# Mutations of a nanobody (VHH) at its interface with the phage tail assembly chaperone protein

The target was the phage tail assembly chaperone protein (TAC) from Thermoactinomycetaceae.

Target sequence: MANKQAGYVSIKLDKQRKFKYTFNALVELEDILGKGFGQMEGNFKMKDLRSIVWAGLIHESPDLTVEEAGDLIDQAESIEAVAKAATEAIEMTVGNKKK

Starting nanobody sequence, the first parent: QVQLVESGGGSVQPGESLRLSCQASGRDSNLDRMAWYRQAPGKQRELVARIWESGNIYYGDSAWGRFTISRDNTRNTVYLQMTSLNVEDTAVYYCNGFLVTVGSIIRIDDYWGRGTQVTVSS

Computed backbone of the complex, before any changes:
């Protein structure tokens, strides 16, 4: 009955990988997207998804490029599954401190 | 469009239990994440608990150890089992959810119910 989460969301890309958004990754992502992540609603372009996936993978793949993250998306079962998993993982970091 | 309808609110005495339900209906009503929020008079709305379709759960401080969130994806319904209720749990409880969809863009839509009143008093 503990309020514990793994801190990551698993996603099948080329293999099973773990989305995890560290604070530093979110800061880099905020710079790239030009907006903060305090709100989980809105519209995102496909290039935004590539950057979002990159930011979620660098915690265990620090040499991954944004372009390579795009190649990984191509190997997923669907873009929708990737977007859902990434959104869930982001909420684990930013949503835990809701007021 | 998705509609969220809460039920199960009411008046109870301290120490008693209530079970809230919220059913999502309409087009694309299998929401990715569902949640319960509450707002007591004069207070800010606060997260009680949330549950993702994946099964990942988070409890806010007010719910920890006393409340249980669950969902039935076949009925598009989320539940909040509340136990050991006290006067401080008196509030309007709101169902919330959002849906991630992909078309020409990635869209995140957020939905709210009208709320159900829970009153705990002697």
């Amino acid at each position: 009955m503990a309020n514990k989460q793994a801190g990551y969301v698993s996603i099948k890309l080329d293999k099973q990988r773990k989305f995890k958004y560290t604070f530093n990754a979110l800061v880099e992502l905020e710079d790239i997207l030009g907006k903060g992540f305090g709100q989980m609603e809105g519209n995102f372009k496909m290039k935004d998804l590539r950057s979002i996936v990159w930011a979620g993978l660098i915690h265990e793949s620090p040499d991954l490029t944004v372009e390579e993250a795009g190649d990984l998306i191509d190997q997923a079962e669907s873009i929708e599954a990737v977007a859902k998993a990434a959104t869930e993982a982001i909420e684990m970091t930013v949503g835990n401190k809701k007021k | 469009q998705v509609q969220l309808v809460e039920s199960g609110g009411g008046s109870v005495q301290p120490g008693e239990s209530l079970r809230l339900s919220c059913q999502a209906s309409g087009r694309d009503s299998n929401l990715d994440r569902m949640a319960w929020y509450r707002q007591a008079p004069g207070k800010q709305r606060e997260l009680v608990a949330r549950i993702w379709e994946s099964g990942n759960i988070y409890y806010g401080d007010s719910a920890w150890g006393r409340f249980t969130i669950s969902r039935d994806n076949t009925r598009n319904t989320v539940y909040l089992q509340m136990t050991s209720l006290n006067v401080e749990d008196t509030a309007v409880y709101y169902c919330n959810g959002f849906l991630v969809t992909v078309g020409s863009i990635i869209r995140i839509d957020d939905y709210w119910g009208r709320g159900t009143q829970v009153t705990v008093s002697s």

Every structure and binding effect reported here was computed; nothing was measured.

## R33G and I57L

The mutant bearing R33G (CDR1) and I57L (CDR2) was predicted to underperform the parent sequence by a wide margin, so neither mutation was carried forward. In the parent, the binder's Arg33 formed a salt bridge with the target's Glu91, and the backbone of Ile57 hydrogen-bonded to the target's Gln5. The mutant's placement on the target was too uncertain for its contacts to be read. Loss of the positive charge opposite Glu91 may have contributed, since glycine has no side chain to replace it.

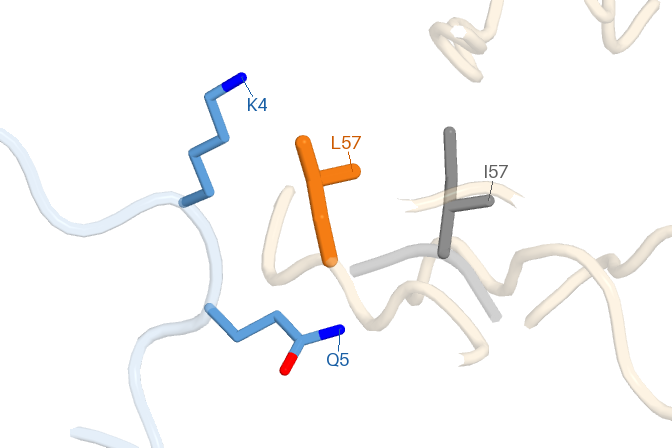
Close-up of I57L, with the old side chain in gray, the new one in orange and the target's Lys4 and Gln5 in blue. Throughout, dashed lines are the polar contacts of just the one model drawn; some don't hold up in repeat predictions, and the text doesn't count them.

## R50F and W52F

It would seem that R50F and W52F, both in CDR2, left the predicted affinity for the target higher, and both entered the parent sequence. Arg50 had paired with the target's Glu91 through a salt bridge and had hydrogen-bonded to Asn96 and the backbone of Gly95. Phe50 gave up these polar contacts but packed against Glu91, Met92 and Gly95. Trp52 had hydrogen-bonded to Glu91 and lain against Thr87, Glu88 and Glu91; Phe52 lost the hydrogen bond and Thr87 but reached Met92. Hydrophobic contact between the new aromatic rings and Met92 may have compensated for the lost polar contacts, although the two mutations were not separated.

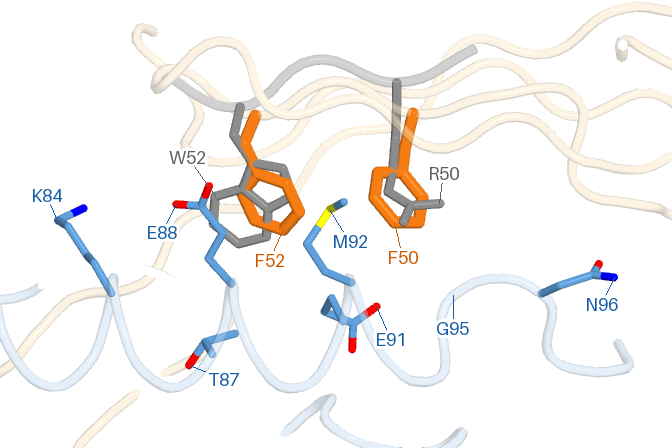
Close-up of R50F and W52F, with the target's Lys84, Thr87, Glu88, Glu91, Met92, Gly95 and Asn96.

## F98Y, I105T and D110R

What was modeled in this case was F98Y, I105T and D110R, all in CDR3, and the combination was predicted to enhance binding to the target. All three were carried forward. Tyr98 kept the packing of Phe98 against the target's Thr87 and Glu91. Thr105 exchanged the packing of Ile105 on Asn43 for a hydrogen bond to that residue. Asp110 had made no steady contact in the parent, whereas Arg110 formed a salt bridge with Glu91, packed on Gln39 and Glu41, and hydrogen-bonded to the backbone of Met40. Exchanging a negative for a positive charge near two target glutamates was a plausible contributor, though the shares of the three mutations remained unknown.

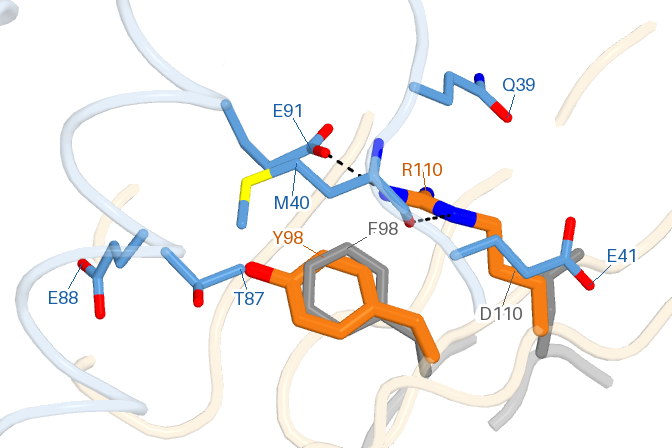
Close-up of F98Y and D110R, with the target's Gln39, Met40, Glu41, Thr87, Glu88 and Glu91.

## F50M, I57R and R110K

The mutant bearing F50M and I57R in CDR2 and R110K in CDR3 was predicted to underperform the parent sequence, which was therefore retained. Phe50 had packed on the target's Met92, but Met50 made only marginal contact with Glu91 and Met92. Arg57 grazed Gln5, where Ile57 had made no steady contact. Lys110 preserved the salt bridge with Glu91 and the packing on Glu41, but lost Gln39 and the hydrogen bond to the backbone of Met40. The weaker contacts at positions 50 and 110 may both have mattered.

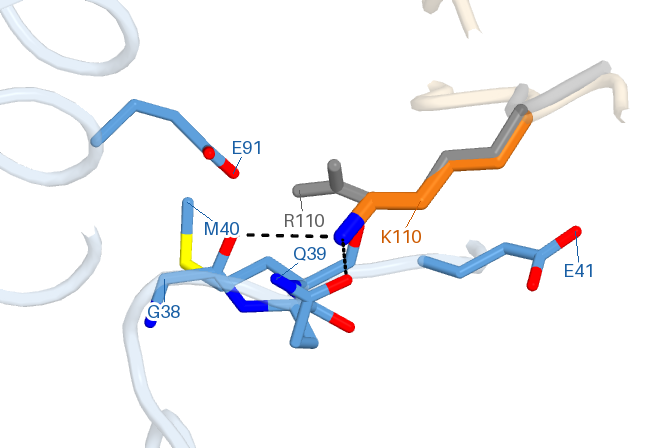
Close-up of R110K, with the target's Gly38, Gln39, Met40, Glu41 and Glu91.

## Y58L, G103L and I106S

It would seem that Y58L in CDR2, with G103L and I106S in CDR3, left the predicted affinity for the target much lower; the parent sequence stood. Leu58 still packed on the target's Asn96, as Tyr58 had, and Leu103 lost a slight contact with Met46. Ser106 kept the backbone pairing with Phe44 but no longer packed on Met46 and Leu49. A small polar side chain was probably a poor match for these hydrophobic residues, but the mutant did not isolate that effect.

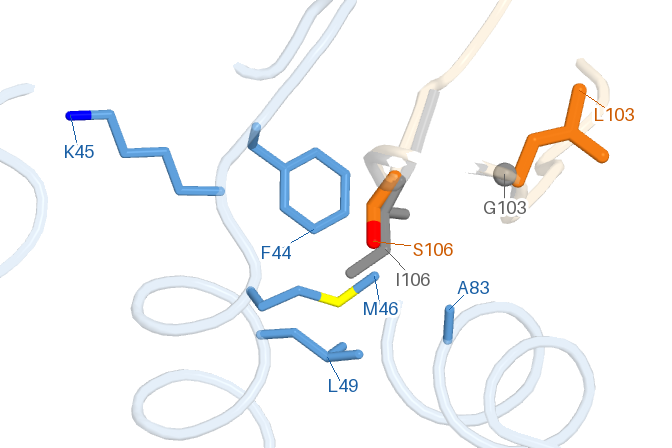
Close-up of I106S and G103L, with the target's Phe44, Lys45, Met46, Leu49 and Ala83.

## F50R and Y58E

What was modeled in this case was the CDR2 pair F50R and Y58E, and it was predicted to impair binding to the target. Neither mutation was kept. Arg50 exchanged packing on the target's Met92 for a salt bridge with Glu91, a hydrogen bond to that residue's backbone, and packing on Glu91 and Gly95. Glu58 moved from Asn96, where Tyr58 had packed, to Met92. One possible reason was the negative charge added by Glu58 to an interface that already contained the target's Glu88 and Glu91.

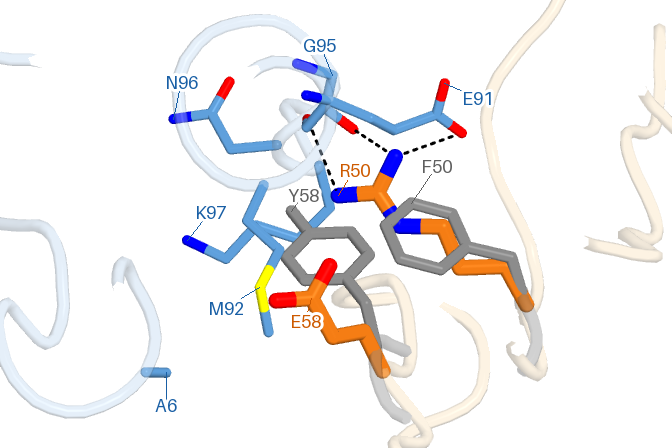
Close-up of F50R and Y58E, with the target's Ala6, Glu91, Met92, Gly95, Asn96 and Lys97.

## N56R and T105S

The mutant bearing N56R (CDR2) and T105S (CDR3) was predicted to underperform the parent sequence, which remained unchanged. Asn56 had hydrogen-bonded to the target's Glu88. Arg56 formed a salt bridge with Glu88, packed on Ala6 and Met92, and hydrogen-bonded to the backbones of Ala6 and Tyr8. Ser105 preserved the hydrogen bond of Thr105 to Asn43, while the binder's Ser54 lost its own to Glu88. The contacts, richer overall at position 56, did not account for the poorer prediction.

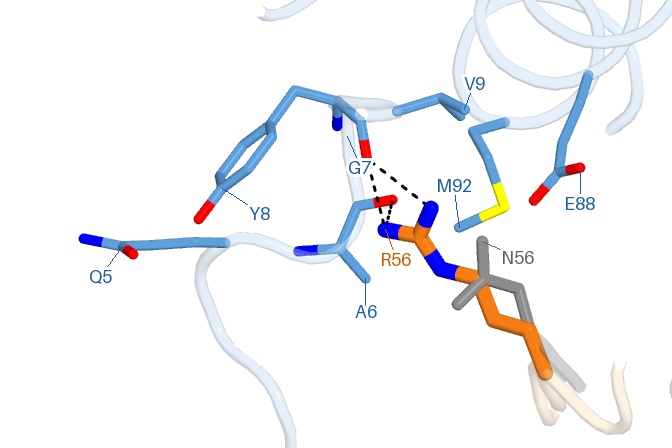
Close-up of N56R, with the target's Gln5, Ala6, Gly7, Tyr8, Val9, Glu88 and Met92.

## F52Y, Y58F and R107S

It would seem that F52Y and Y58F in CDR2, with R107S in CDR3, left the predicted affinity for the target about where it was; the parent sequence was retained. Tyr52 kept the packing of Phe52 on the target's Glu88, Glu91 and Met92 and added a hydrogen bond to Glu91. Phe58 still packed on Asn96 and also reached Asn3, while Ser107 hydrogen-bonded to Asn43. Against this, the binder's Arg110 lost its salt bridge with Glu91 and its hydrogen bond to the backbone of Met40. These gains and losses may have offset one another.

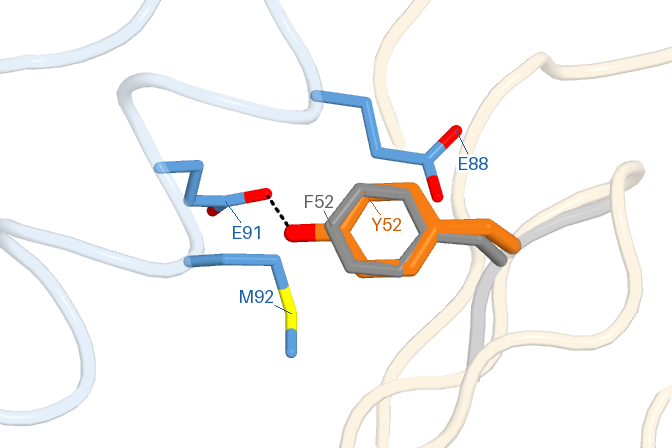
Close-up of F52Y, with the target's Glu88, Glu91 and Met92.

## F50I and N56D

What was modeled in this case was F50I with N56D, both in CDR2, and the pair was predicted to impair binding to the target severely. The parent sequence was kept. Ile50 made only slight contact with the target's Met92, and Asp56 lost the hydrogen bond of Asn56 to Glu88. The binder also shifted on the target, costing Phe52 its packing on Glu91 and Met92. Repulsion between Asp56 and the like-charged Glu88 was a plausible factor, but the shift prevented a clear assignment.

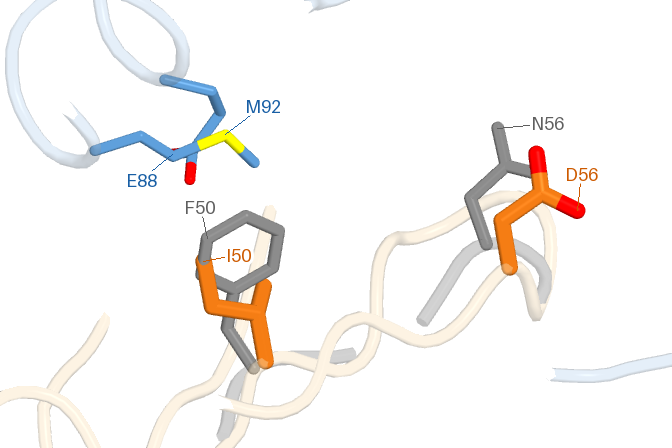
Close-up of N56D and F50I, with the old binder laid onto the new pose and the target's Glu88 and Met92 drawn.

## V102G, I106L and R110D

The mutant bearing V102G, I106L and R110D, all in CDR3, was predicted to underperform the parent sequence by a wide margin, and none of the three was adopted. Val102 had packed on the target's Ile79 and Glu80; Gly102 made only slight contact with Glu80. Leu106 kept the backbone pairing with Phe44 but packed on Phe44, Ile79 and Ala83 instead of Met46 and Leu49. Asp110 replaced a salt bridge with Glu91 by a like charge near Glu41, which was probably unfavorable. The binder's position also shifted, so the loss could not be assigned to one mutation.

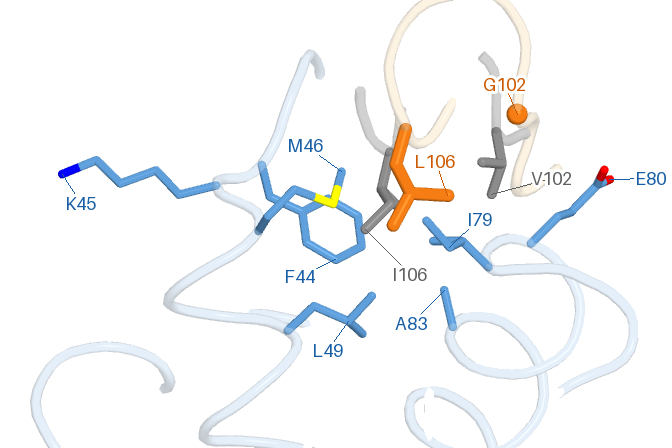
Close-up of I106L and V102G, with the target's Phe44, Lys45, Met46, Leu49, Ile79, Glu80 and Ala83.

## R33N, S54F and Y58W

It would seem that R33N in CDR1, with S54F and Y58W in CDR2, left the predicted affinity for the target much lower. The parent sequence was unchanged. Asn33 lost the salt bridge of Arg33 with the target's Glu91, and Phe54 lost the hydrogen bond of Ser54 to Glu88. Trp58 kept Asn96 and added packing on Ala6 and Met92, but the binder shifted as a whole. The neutral Asn33 could not restore the charge pairing with Glu91, which may explain part of the loss.

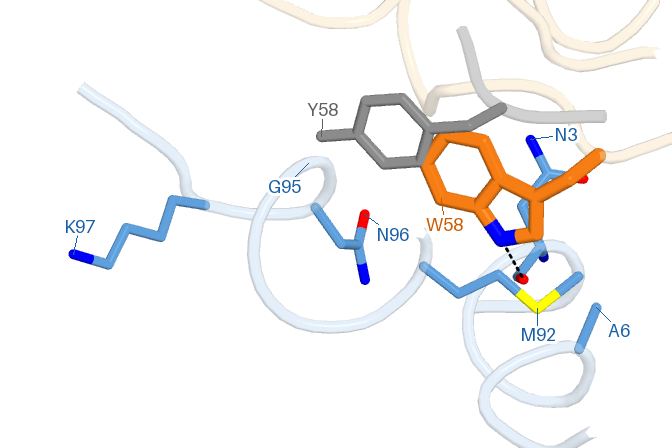
Close-up of Y58W, with the target's Asn3, Ala6, Met92, Gly95, Asn96 and Lys97.

## I57W and I106D

What was modeled in this case was I57W in CDR2 and I106D in CDR3, and the pair was predicted to impair binding to the target severely. The parent sequence was retained. Trp57 gained packing on the target's Asn3, Lys4 and Gln5, as well as hydrogen bonds with Gln5. Asp106 lost both the backbone pairing of Ile106 with Phe44 and the packing on Leu49, though it still touched Phe44 and Met46. A charged side chain was probably ill suited to this hydrophobic patch.

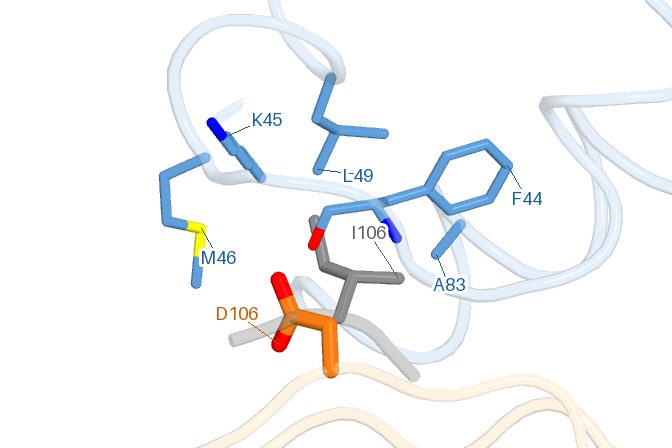
Close-up of I106D, with the target's Phe44, Lys45, Met46, Leu49 and Ala83.

## R33Y, Y58F and R107Y

The mutant bearing R33Y (CDR1), Y58F (CDR2) and R107Y (CDR3) was predicted to underperform the parent sequence by a wide margin, so the parent was kept. Tyr33 still met the target's Glu91, through packing and a hydrogen bond, but without a salt bridge. Phe58 packed on Asn96 as Tyr58 had, and Tyr107 packed on Asn43. Elsewhere, the hydrogen bonds of the binder's Val100 to Lys84 and Thr105 to Asn43 were lost. The absence of a positive charge at position 33 may have contributed.

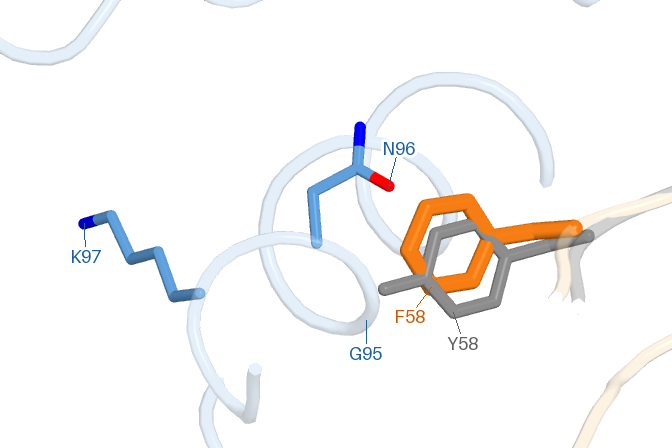
Close-up of Y58F, with the target's Gly95, Asn96 and Lys97.

## R33L, V102I and R110H

It would seem that R33L in CDR1, with V102I and R110H in CDR3, left the predicted affinity for the target much lower, and the parent sequence stood. Leu33 made no steady contact in place of the salt bridge with the target's Glu91. Ile102 preserved the packing of Val102 on Ile79 and Glu80. His110 kept Glu41 and the hydrogen bond to the backbone of Met40, but not the salt bridge with Glu91. The loss of charge pairing with Glu91 was the likeliest explanation, although two positions were involved.

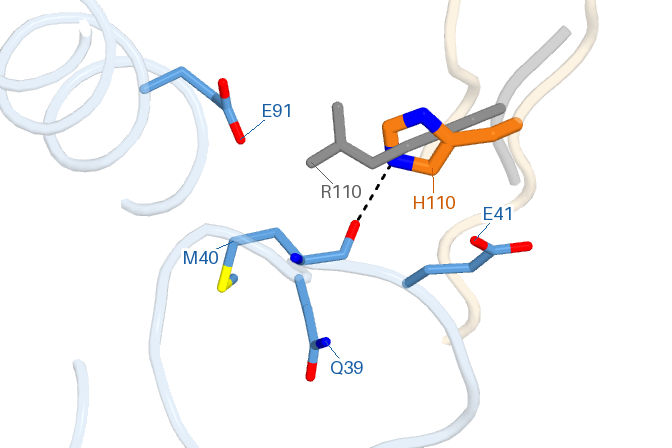
Close-up of R110H, with the target's Gln39, Met40, Glu41 and Glu91.

## I106F and R110K

What was modeled in this case was I106F with R110K, both in CDR3, and the pair was predicted to leave binding to the target largely unaffected. Neither mutation was carried forward. Phe106 kept the backbone pairing with the target's Phe44 and packed on Phe44, Leu49, Ile52 and Ala83, giving up Met46. Lys110 lost the salt bridge with Glu91 but hydrogen-bonded to the backbones of Gly38 and Met40. The hydrophobic character of Phe106 probably helped to preserve the predicted affinity.

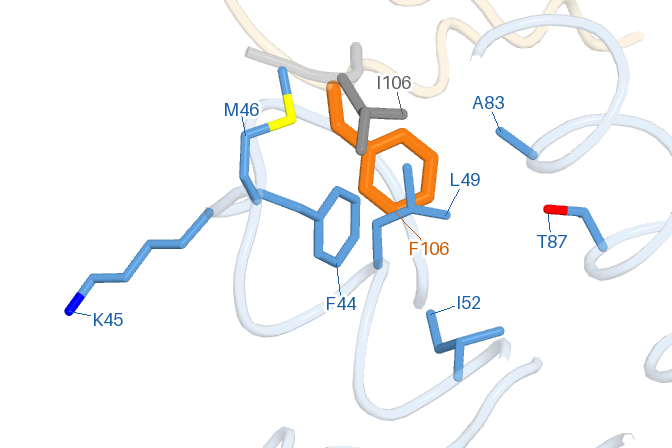
Close-up of I106F, with the target's Phe44, Lys45, Met46, Leu49, Ile52, Ala83 and Thr87.

## F50R, S54T and R110I

The mutant bearing F50R and S54T in CDR2 and R110I in CDR3 was predicted to perform much like the parent sequence, which was retained. Arg50 exchanged packing on the target's Met92 for a salt bridge with Glu91 and a hydrogen bond to Asn96. Thr54 only grazed Glu88, to which Ser54 had hydrogen-bonded, and Ile110 kept packing on Glu41 but lost the salt bridge of Arg110 with Glu91. The new charge pairing at position 50 may have offset the one lost at position 110.

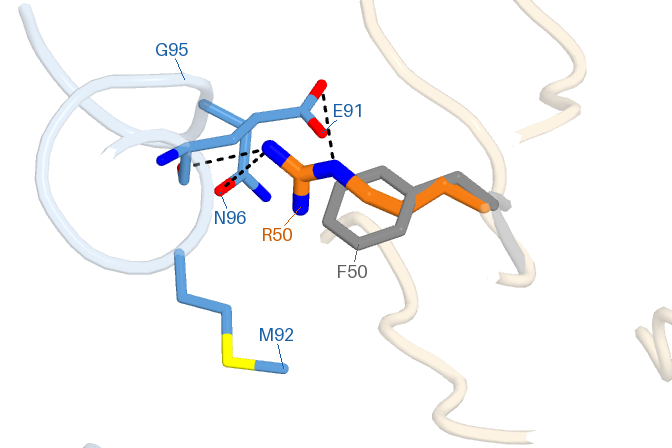
Close-up of F50R, with the target's Glu91, Met92, Gly95 and Asn96.

## The final sequence

The best predicted design was the parent sequence carrying R50F, W52F, F98Y, I105T and D110R. It was predicted to bind far better than the starting nanobody.

Final nanobody sequence: QVQLVESGGGSVQPGESLRLSCQASGRDSNLDRMAWYRQAPGKQRELVAFIFESGNIYYGDSAWGRFTISRDNTRNTVYLQMTSLNVEDTAVYYCNGYLVTVGSTIRIDRYWGRGTQVTVSS

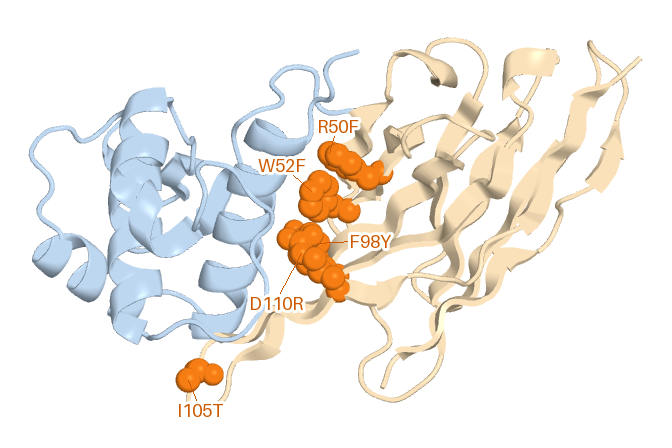
The whole final complex, with the target in pale blue, the binder in pale orange and the side chains that differ from the start as orange spheres.

## What this target favored in a binder

The predictions favored a binder that combined positive charge near the target's glutamates with hydrophobic side chains over its nonpolar patches. Arginine at position 33, facing Glu91, had the most consistent support: glycine, asparagine, tyrosine and leucine all accompanied large predicted losses, though always alongside other mutations.

In CDR2, aromatic residues at positions 50 and 52 suited the surface around Met92. Position 50 also accepted arginine in one combination, but methionine and isoleucine appeared only in weaker mutants. At position 52, tyrosine appeared to serve about as well as phenylalanine. Asparagine at position 56 was favored over arginine and aspartate, although the contacts did not explain the arginine result.

In CDR3, position 106 called for a hydrophobic side chain against Met46 and Leu49. Isoleucine and phenylalanine were compatible with strong predictions, while serine and aspartate were not; leucine also fared badly, but in a mutant with other disruptive changes. Arginine suited position 110, near Glu41 and Glu91, yet its salt bridge was not indispensable, since lysine and isoleucine were each tolerated in one combination. Aspartate there was best avoided. Valine at position 102 filled the contact with Ile79 and Glu80, which glycine largely gave up.

Overall, the predictions advised against adding negative charge near the target's glutamates or placing polar groups over its hydrophobic patch. They also showed that additional contacts alone did not guarantee a better predicted binder. Because every mutant combined several mutations, these preferences remain inferences, not isolated effects.